Engineer: The target is a nuclear transport factor 2 family protein from Rhodobacterales.
Target sequence: MTVLGPLARQVAEMEAALGQQEWGRAAEFLSPDIRYVVGGQEPRYGIAGIRDYMAAQSAVVEWVGHDLLASVETADMVVIEVISRFCRVSDRRPLALPCTDIYRFGDGVIRDWRVYADLAAIGLGRPE
Starting nanobody, numbered sequentially along the chain: QVQLQESGGGLVQPGGSLRLSCAASGFTFINAVMRWYRQAPGEEREFVAFISRSGNRTNYADSVKGRFTISRDNGKNTLYLQMNSLKPEDTAVYFCVATDEDGDVSWGQGTQVTVSS

A model of the two together, with the target as the first chain:
């Protein structure tokens, strides 16, 4: 059982709220102008940017959960290593994707969230 | 339509106090998290304070902690900021910010606070 530091616990609560589409609850942990960056894509801003990305992602894969592999916390940063689990919408195939998430805190809330993962492996990385 | 109307700003001497209010309408206030932000001329908007939907959780920027108190009255759909021990560096336009239960963010027009040097 991994003991999470105080910032990582906030991340876990925020992620649980997002997974249940509880935007008001998730907002307790996010700056209104949070910067959200997925792979090499252009930054998105605010909880609306996160919501819009999740909606677009759900057209291709349904997120079903993740397995925590590691958590590293500093005074103002959390790094989470996970295996994200998906179900592909087109054929219901289960998919697993190693991800690293980096959360940077300012003024007690998450201000910057970056996701590093091979999005092409789940059909999201090649919009050309 | 969402409306956030701040009031209570003005000119005050260093060490003085002001109480800001933000009257809210057009959304379900009790289901929204509320924040104060501020912006000095030529600067980016800066977080000041946060209050949870029920009011049982608050958080403050380090620069105002111990001097400012955020509160809300869910019966009156009103957000407050009590500002004590004001300093010239607190001079800014102060904004009321709401994030509703759908995740939509709304900003008020702002109220000017000026702390004389």
């Amino acid at each position: 059982m991994t003991v999470l530091g105080p910032l990582a616990r906030q991340v876990a609560e925020m992620e649980a709220a997002l997974g249940q589409q509880e935007w008001g609850r998730a907002a307790e942990f996010l700056s209104p102008d949070i910067r959200y960056v997925v792979g090499g894509q252009e930054p998105r801003y605010g909880i609306a940017g996160i919501r819009d990305y999740m909606a677009a992602q759900s057209a291709v894969v349904e997120w079903v959960g993740h397995d925590l592999l590691a958590s590293v916390e500093t005074a103002d940063m959390v790094v989470i290593e996970v295996i994200s689990r998906f179900c592909r919408v087109s054929d219901r195939r289960p998919l697993a994707l190693p991800c690293t998430d980096i959360y940077r805190f300012g003024d007690g809330v998450i201000r910057d969230w970056r996701v590093y993962a091979d999005l092409a492996a789940i059909g999201l990385g090649r919009p050309e | 339509q969402v409306q956030l109307q701040e009031s209570g700003g003005g000119l005050v001497q260093p060490g003085g106090s002001l109480r800001l209010s933000c009257a809210a309408s057009g959304f379900t206030f009790i289901n929204a998290v509320m924040r104060w932000y501020r912006q000095a001329p030529g600067e980016e908007r800066e977080f000041v304070a946060f209050i949870s939907r029920s009011g049982n959780r608050t958080n403050y920027a380090d620069s105002v902690k111990g001097r400012f108190t955020i509160s809300r009255d869910n019966g009156k759909n009103t957000l407050y900021l009590q500002m004590n021990s004001l300093k010239p560096e607190d001079t800014a336009v102060y904004f009321c910010v709401a994030t509703d239960e759908d995740g939509d963010v709304s900003w008020g027009q702002g109220t000017q606070v000026t702390v004389s040097s």
Structures and outcomes alike are computed here; none of them has been measured.

Engineer: The first mutant pairs R53Y in CDR2 with D102E in CDR3. Hypothetically, would these edits make the binder worse at binding the target or better?

Analyst: Worse, by prediction. In the working design, R53 forms a salt bridge with the target's helix residue E28, and the backbone of D102 hydrogen-bonds to the target's R51. The model can't place either new residue reliably. Tyrosine has no positive charge to offer E28, which may be part of the cost, but the pair doesn't show which edit matters. The working design stays as it was.

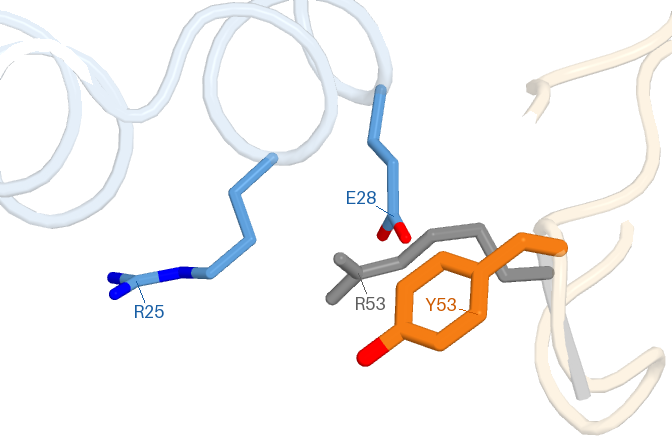
R53Y near target residues R25 and E28, with the old side chain in gray, the new one in orange and the target in blue. Here and below, any dashes link polar atoms that lie close in one sampled model; some don't hold up in repeat predictions, and the text doesn't count them.

Engineer: Next come G103A and V105T, both in CDR3. Could you describe how this mutant fares against the working design?

Analyst: It is predicted to fare far better. G103 only grazes the target's helices, while A103 packs against W23, I47 and R51, and its backbone hydrogen-bonds with the backbone of A48. V105 packs on the target's P32, a contact that T105 mostly gives up. The added methyl group of alanine probably fills space that glycine leaves open, though the two edits were not separated. Both carry forward into the working design.

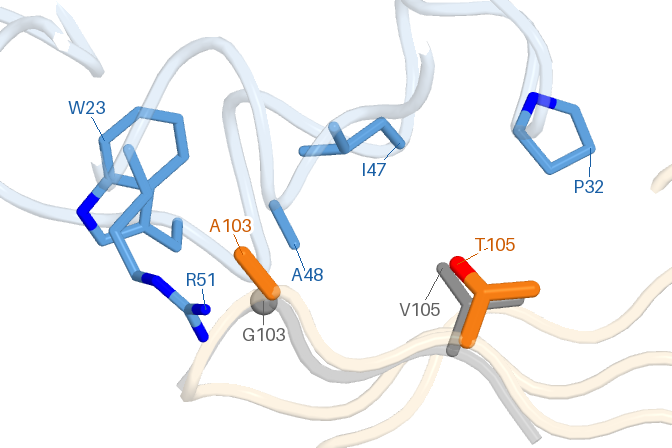
G103A and V105T, with target residues W23, P32, I47, A48 and R51.

Engineer: Now V33I in CDR1 with T105S in CDR3. Say whether these edits raise binding.

Analyst: They don't; predicted binding drops by a large margin. V33 packs on the target's A27 and E28, and T105 sits at the edge of P32. Neither replacement gets a trustworthy position in the model. Isoleucine is bulkier than valine and may not fit against that helix, but this is tentative, since T105S came with it. Neither edit is kept.

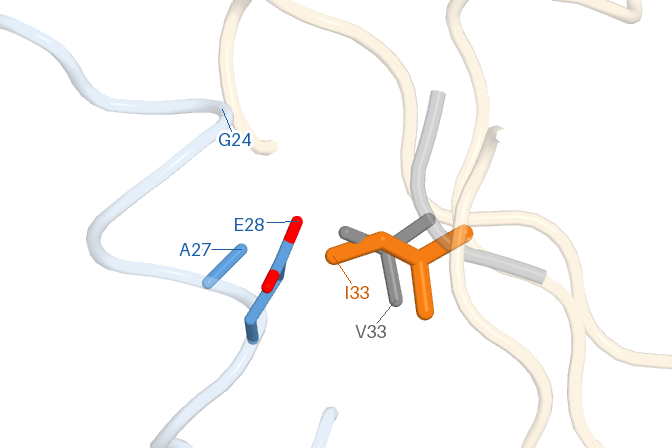
V33I beside target residues G24, A27 and E28.

Engineer: Quick question: do R35Y in CDR1 and T105I in CDR3 make the binder bind the target better?

Analyst: No, it is predicted to bind far worse. The side chain of R35 hydrogen-bonds to the backbone of the target's A27 and L30 and also packs on P32. The modelled pose of the mutant is too uncertain to show what Y35 or I105 does instead. A likely factor is that tyrosine can't replace arginine's charged, multiply hydrogen-bonding group, though T105I may contribute. The working design is unchanged.

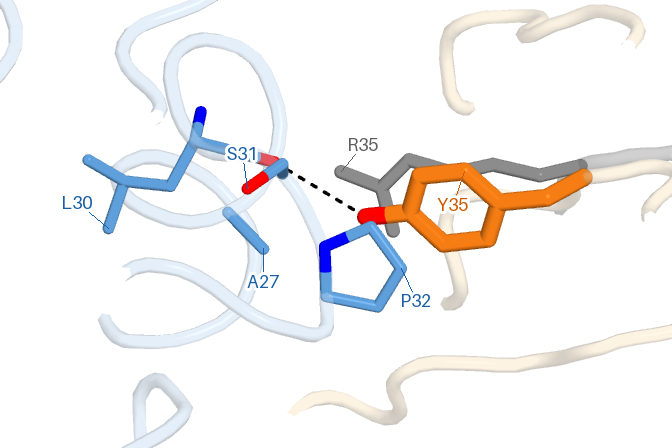
R35Y with target residues A27, L30, S31 and P32.

Engineer: R35 again, this time R35T, together with N59D in CDR2. Would this mutant be worse at binding the target, or better?

Analyst: Far worse, the predictions say. R35 holds the loop and helix backbone just described, and the side chain of N59 hydrogen-bonds to the backbone of D107, in a target loop. Neither contact can be confirmed once the edits are in. Threonine is much shorter than arginine, and aspartate brings a negative charge close to the acidic D107, so either could plausibly hurt. Both edits are dropped.

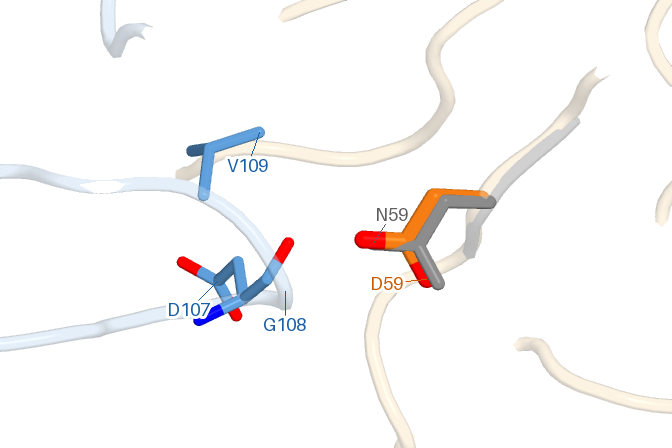
N59D laid onto the earlier design's pose, with target residues D107, G108 and V109.

Engineer: Here is R53Y on its own, in the current working design. How does it fare by comparison?

Analyst: It fares worse, according to the model. R53 packs on the target's G24 and R25 and forms a salt bridge with E28. Y53 still packs on R25, but the contact with G24 and the salt bridge are gone. With no other edit involved, the loss can be laid to this position, and the missing positive charge is the probable reason. R53 stays.

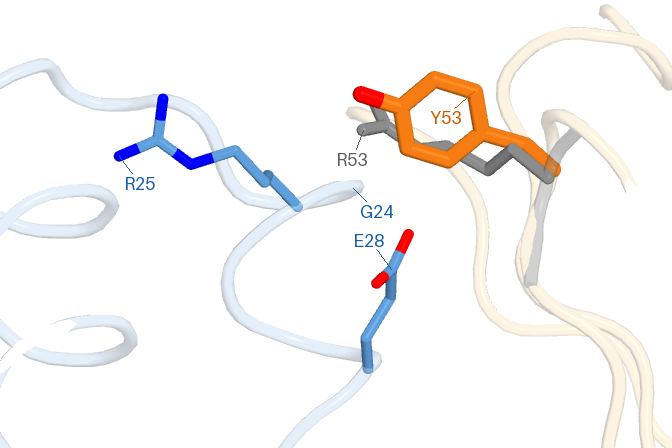
R53Y with target residues G24, R25 and E28.

Engineer: Two CDR3 edits now, D102Y and D104E. Say whether they raise binding.

Analyst: They do, by prediction. The contacts hardly change, however: residue 102 still hydrogen-bonds to R51 through its backbone, and residue 104 still forms a salt bridge with R51. Glutamate keeps aspartate's negative charge, which fits the retained salt bridge. Nothing in the contacts explains the gain, and the credit can't be divided between the edits. Both join the working design.

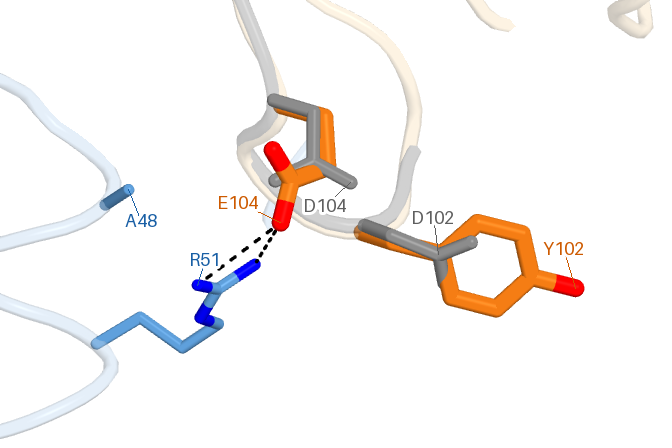
D102Y and D104E, with target residues A48 and R51.

Engineer: Quick question: does the binder bind better with R57Q in CDR2 and D100N in CDR3?

Analyst: No, predicted binding is far worse. R57 forms a salt bridge with the target's E28, whereas Q57 is left with only marginal contact there. Residue 100 lies at the fringe of W23 and G24 before and after. Glutamine is polar but uncharged, so the lost salt bridge is a reasonable suspect, with D100N not ruled out. Neither edit is carried forward.

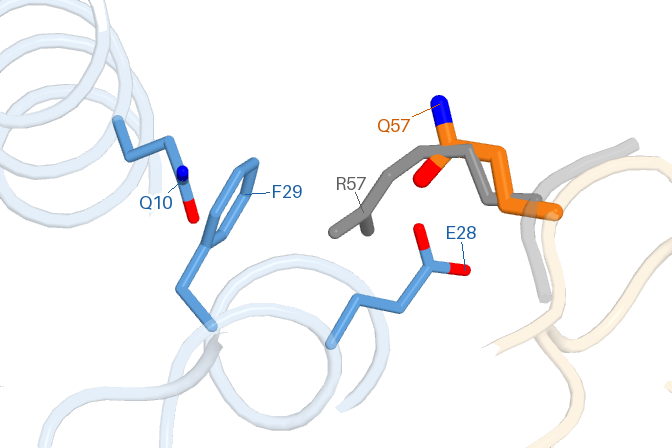
R57Q with target residues Q10, E28 and F29.

Engineer: What about R53G with A103G, which returns position 103 to glycine? Is the mutant worse, or better?

Analyst: Far worse, as modelled. R53 packs on G24 and R25 and meets E28 through both a salt bridge and a backbone hydrogen bond; G53 keeps no steady contact with the target. At 103, the packing on W23, I47 and R51 thins to light touches, and the backbone hydrogen bond with A48 goes. Glycine has no side chain to do either job, but the two losses can't be weighed separately. The working design stands.

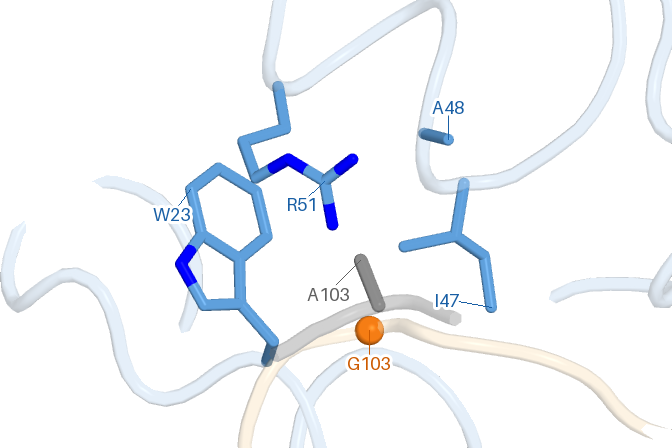
A103G with target residues W23, I47, A48 and R51.

Engineer: Next, R57L and N59H, both in CDR2. How does this mutant fare against the working design?

Analyst: It is expected to fare far worse. L57 makes no steady contact where R57 forms its salt bridge with E28. H59 only skims D107 and G108, without the side-chain hydrogen bond that N59 makes to the D107 backbone. Leucine can't pair with an acidic residue, which probably accounts for some of the drop; how much belongs to N59H is unknown. Both edits are left out.

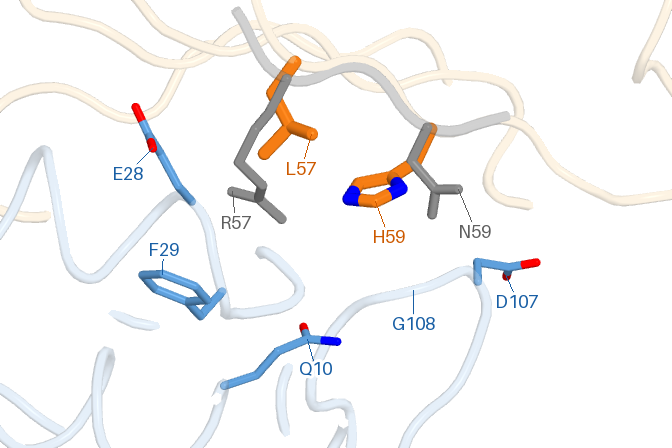
R57L and N59H, with target residues Q10, E28, F29, D107 and G108.

Engineer: Now N31G in CDR1 and Y102V in CDR3. Say whether they raise binding.

Analyst: They don't; predicted binding is flat. Residue 31 sits at the margin of the target's G24 either way, and residue 102 keeps its backbone hydrogen bond to R51. That bond doesn't depend on the side chain, which may be why the swap of tyrosine for valine is tolerated. Offsetting effects can't be excluded. With no gain, the working design keeps N31 and Y102.

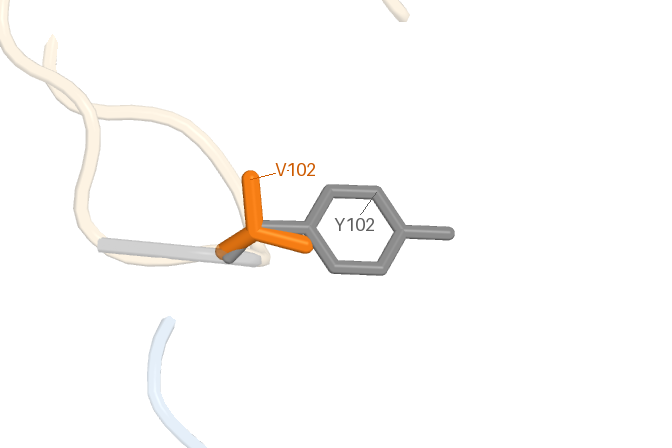
Y102V, with no target residue close enough to be drawn.

Engineer: Quick question: does E104R in CDR3 make the binder bind better?

Analyst: No, it is predicted to bind worse. E104 forms a salt bridge with the target's R51, and R104 has no steady contact at all. The neighboring A103 also loses its backbone hydrogen bond with A48, although R57 gains packing on F29. Placing a positive side chain opposite a positive R51 should swap attraction for repulsion. E104 is retained.

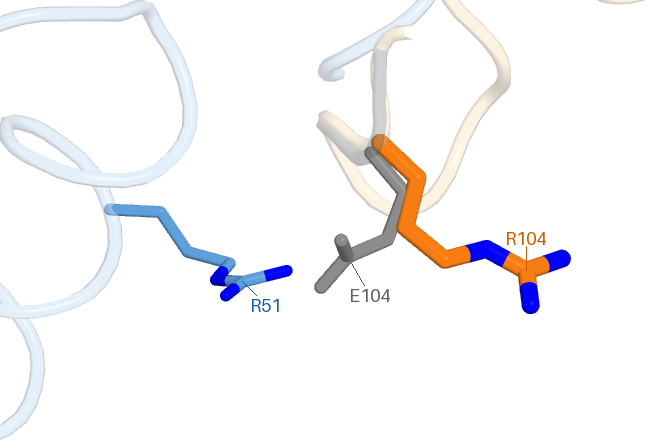
E104R with target residue R51.

Engineer: R57Q returns, now with N31D in CDR1. Worse at binding the target, or better?

Analyst: Worse, on the computed ranking, though the drop is not as large as when R57Q came with D100N. Again Q57 barely reaches E28 and the salt bridge is gone; S52 also stops packing on E28. Residue 31 remains peripheral, near G24. The lost charge at 57 is again the likely reason, with some doubt because N31D is present. Neither edit is adopted.

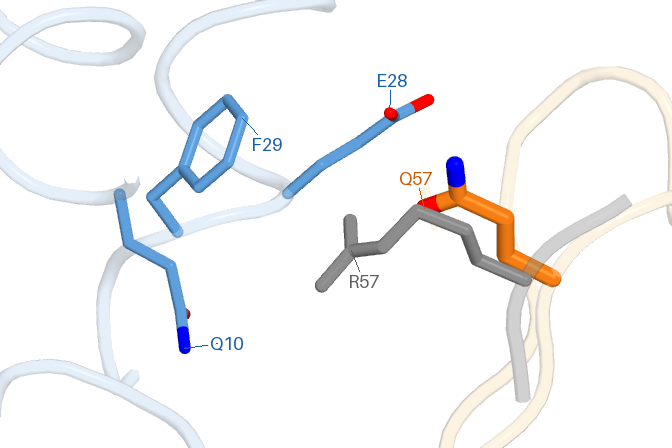
R57Q with target residues Q10, E28 and F29.

Engineer: E101K and A103G, both in CDR3: how does that mutant fare?

Analyst: Far worse than the working design, by prediction. E101 only brushes W23 and G24, while K101 gains a backbone-to-backbone hydrogen bond with G24. Meanwhile G103 loses the firm packing on W23, I47 and R51 and the backbone bond with A48. The new bond evidently doesn't make up for the rest, and the loss of alanine's methyl group is a plausible cause. The effect of E101K itself stays unresolved, and both edits are set aside.

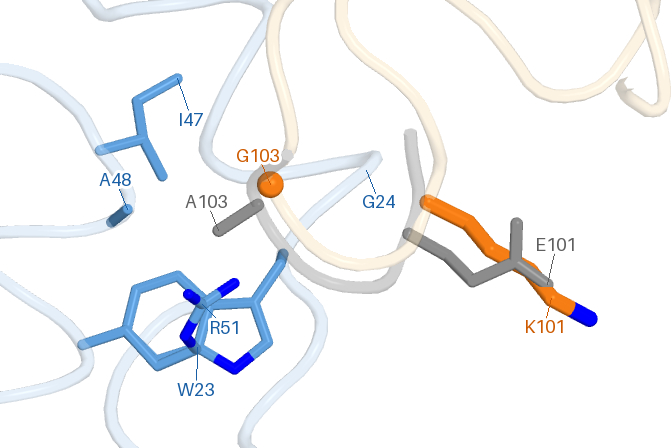
E101K and A103G, with target residues W23, G24, I47, A48 and R51.

Engineer: A single CDR1 edit, V33R. Say whether it raises binding.

Analyst: It doesn't; predicted binding falls sharply. V33 packs on A27 and E28 of the target helix, and the model finds no dependable position for R33. Arginine is far larger than valine and carries a charge, so it probably doesn't suit a spot filled by a small hydrophobic side chain. Here no second edit blurs the result. V33 remains.

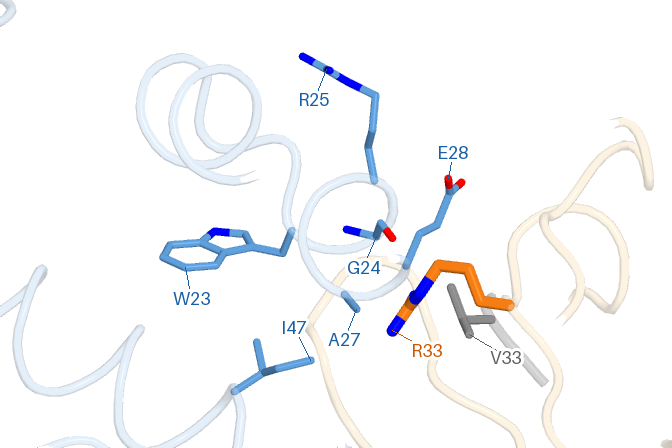
V33R with target residues W23, G24, R25, A27, E28 and I47.

Engineer: Quick question: does E101I, alone in CDR3, improve binding?

Analyst: No, the mutant is predicted to bind far worse. The contacts don't explain why: both E101 and I101 touch W23 and G24 only lightly. The edit replaces a charged side chain with a hydrophobic one, but how that produces so large a drop is unclear. E101 stays in the working design.

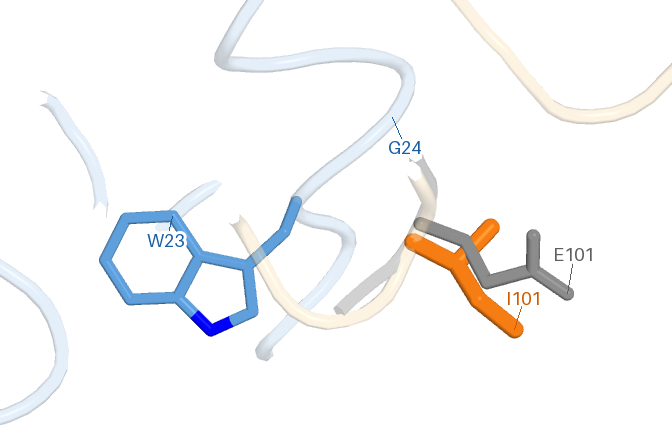
E101I with target residues W23 and G24.

Engineer: R35S in CDR1 with R57L in CDR2. Would that be worse, or better?

Analyst: Far worse, the model predicts. R35 supplies side-chain hydrogen bonds to the backbone of A27 and L30 and packs on P32, and R57 supplies a salt bridge to E28. Neither S35 nor L57 can be placed with confidence. Serine is too short to stand in for arginine and leucine has no charge, so both edits may contribute. Neither is kept.

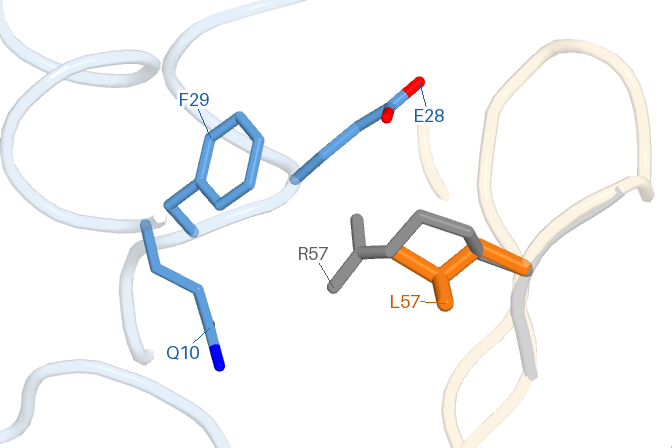
R57L laid onto the earlier design's pose, with target residues Q10, E28 and F29.

Engineer: F50Q, a single edit in CDR2. How does it fare against the working design?

Analyst: It fares better, by prediction. F50 packs on E28, whereas the side chain of Q50 hydrogen-bonds to the E28 backbone. R57 gains packing on F29, while N59 loses its hydrogen bond to the D107 backbone. A polar side chain that can hydrogen-bond probably suits this spot better than a purely hydrophobic ring. F50Q is carried forward.

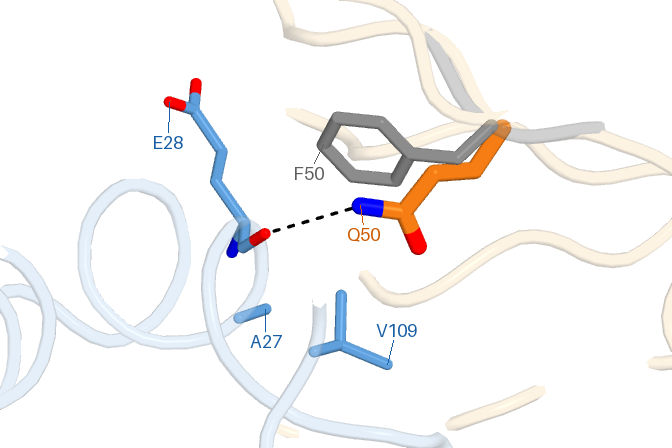
F50Q with target residues A27, E28 and V109.

Engineer: That is the last edit. Which design comes out on top?

Analyst: The one that has just taken the lead. It carries F50Q, D102Y, G103A, D104E and V105T, and is predicted to bind far better than the starting nanobody.
Final sequence: QVQLQESGGGLVQPGGSLRLSCAASGFTFINAVMRWYRQAPGEEREFVAQISRSGNRTNYADSVKGRFTISRDNGKNTLYLQMNSLKPEDTAVYFCVATDEYAETSWGQGTQVTVSS

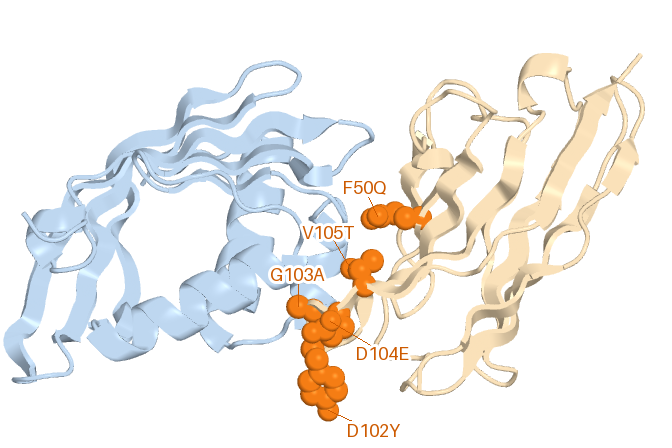
The whole final complex, with the target in pale blue, the binder in pale orange, and the side chains that differ from the start as orange spheres.

Engineer: So what does this target want from a binder?

Analyst: The predictions favor positive charge around the target's E28. R53 and R57 both form salt bridges with it, and every replacement tried at either position ranks lower, though only R53Y was tested alone. Position 50, next to them, favors glutamine over phenylalanine.

R35 looks like another anchor, reaching the backbone of A27 and L30. Tyrosine, threonine and serine all accompany large predicted losses there, each alongside a second edit. Position 33 favors a small hydrophobic side chain: arginine alone is strongly disfavored, and isoleucine did poorly in a pair.

In CDR3, position 103 favors alanine, which packs among W23, I47 and R51; glycine trails it in every comparison, always with another edit present. Position 104 needs a negative charge facing R51, so avoid a positive one. Position 102 appears more tolerant, since its contact runs through the backbone. Keep E101 as well, even though its contacts don't show why isoleucine costs so much.

N59 is less certain. Its replacements came with large predicted losses, but always in pairs, and the final design ranks best without that residue's hydrogen bond to D107.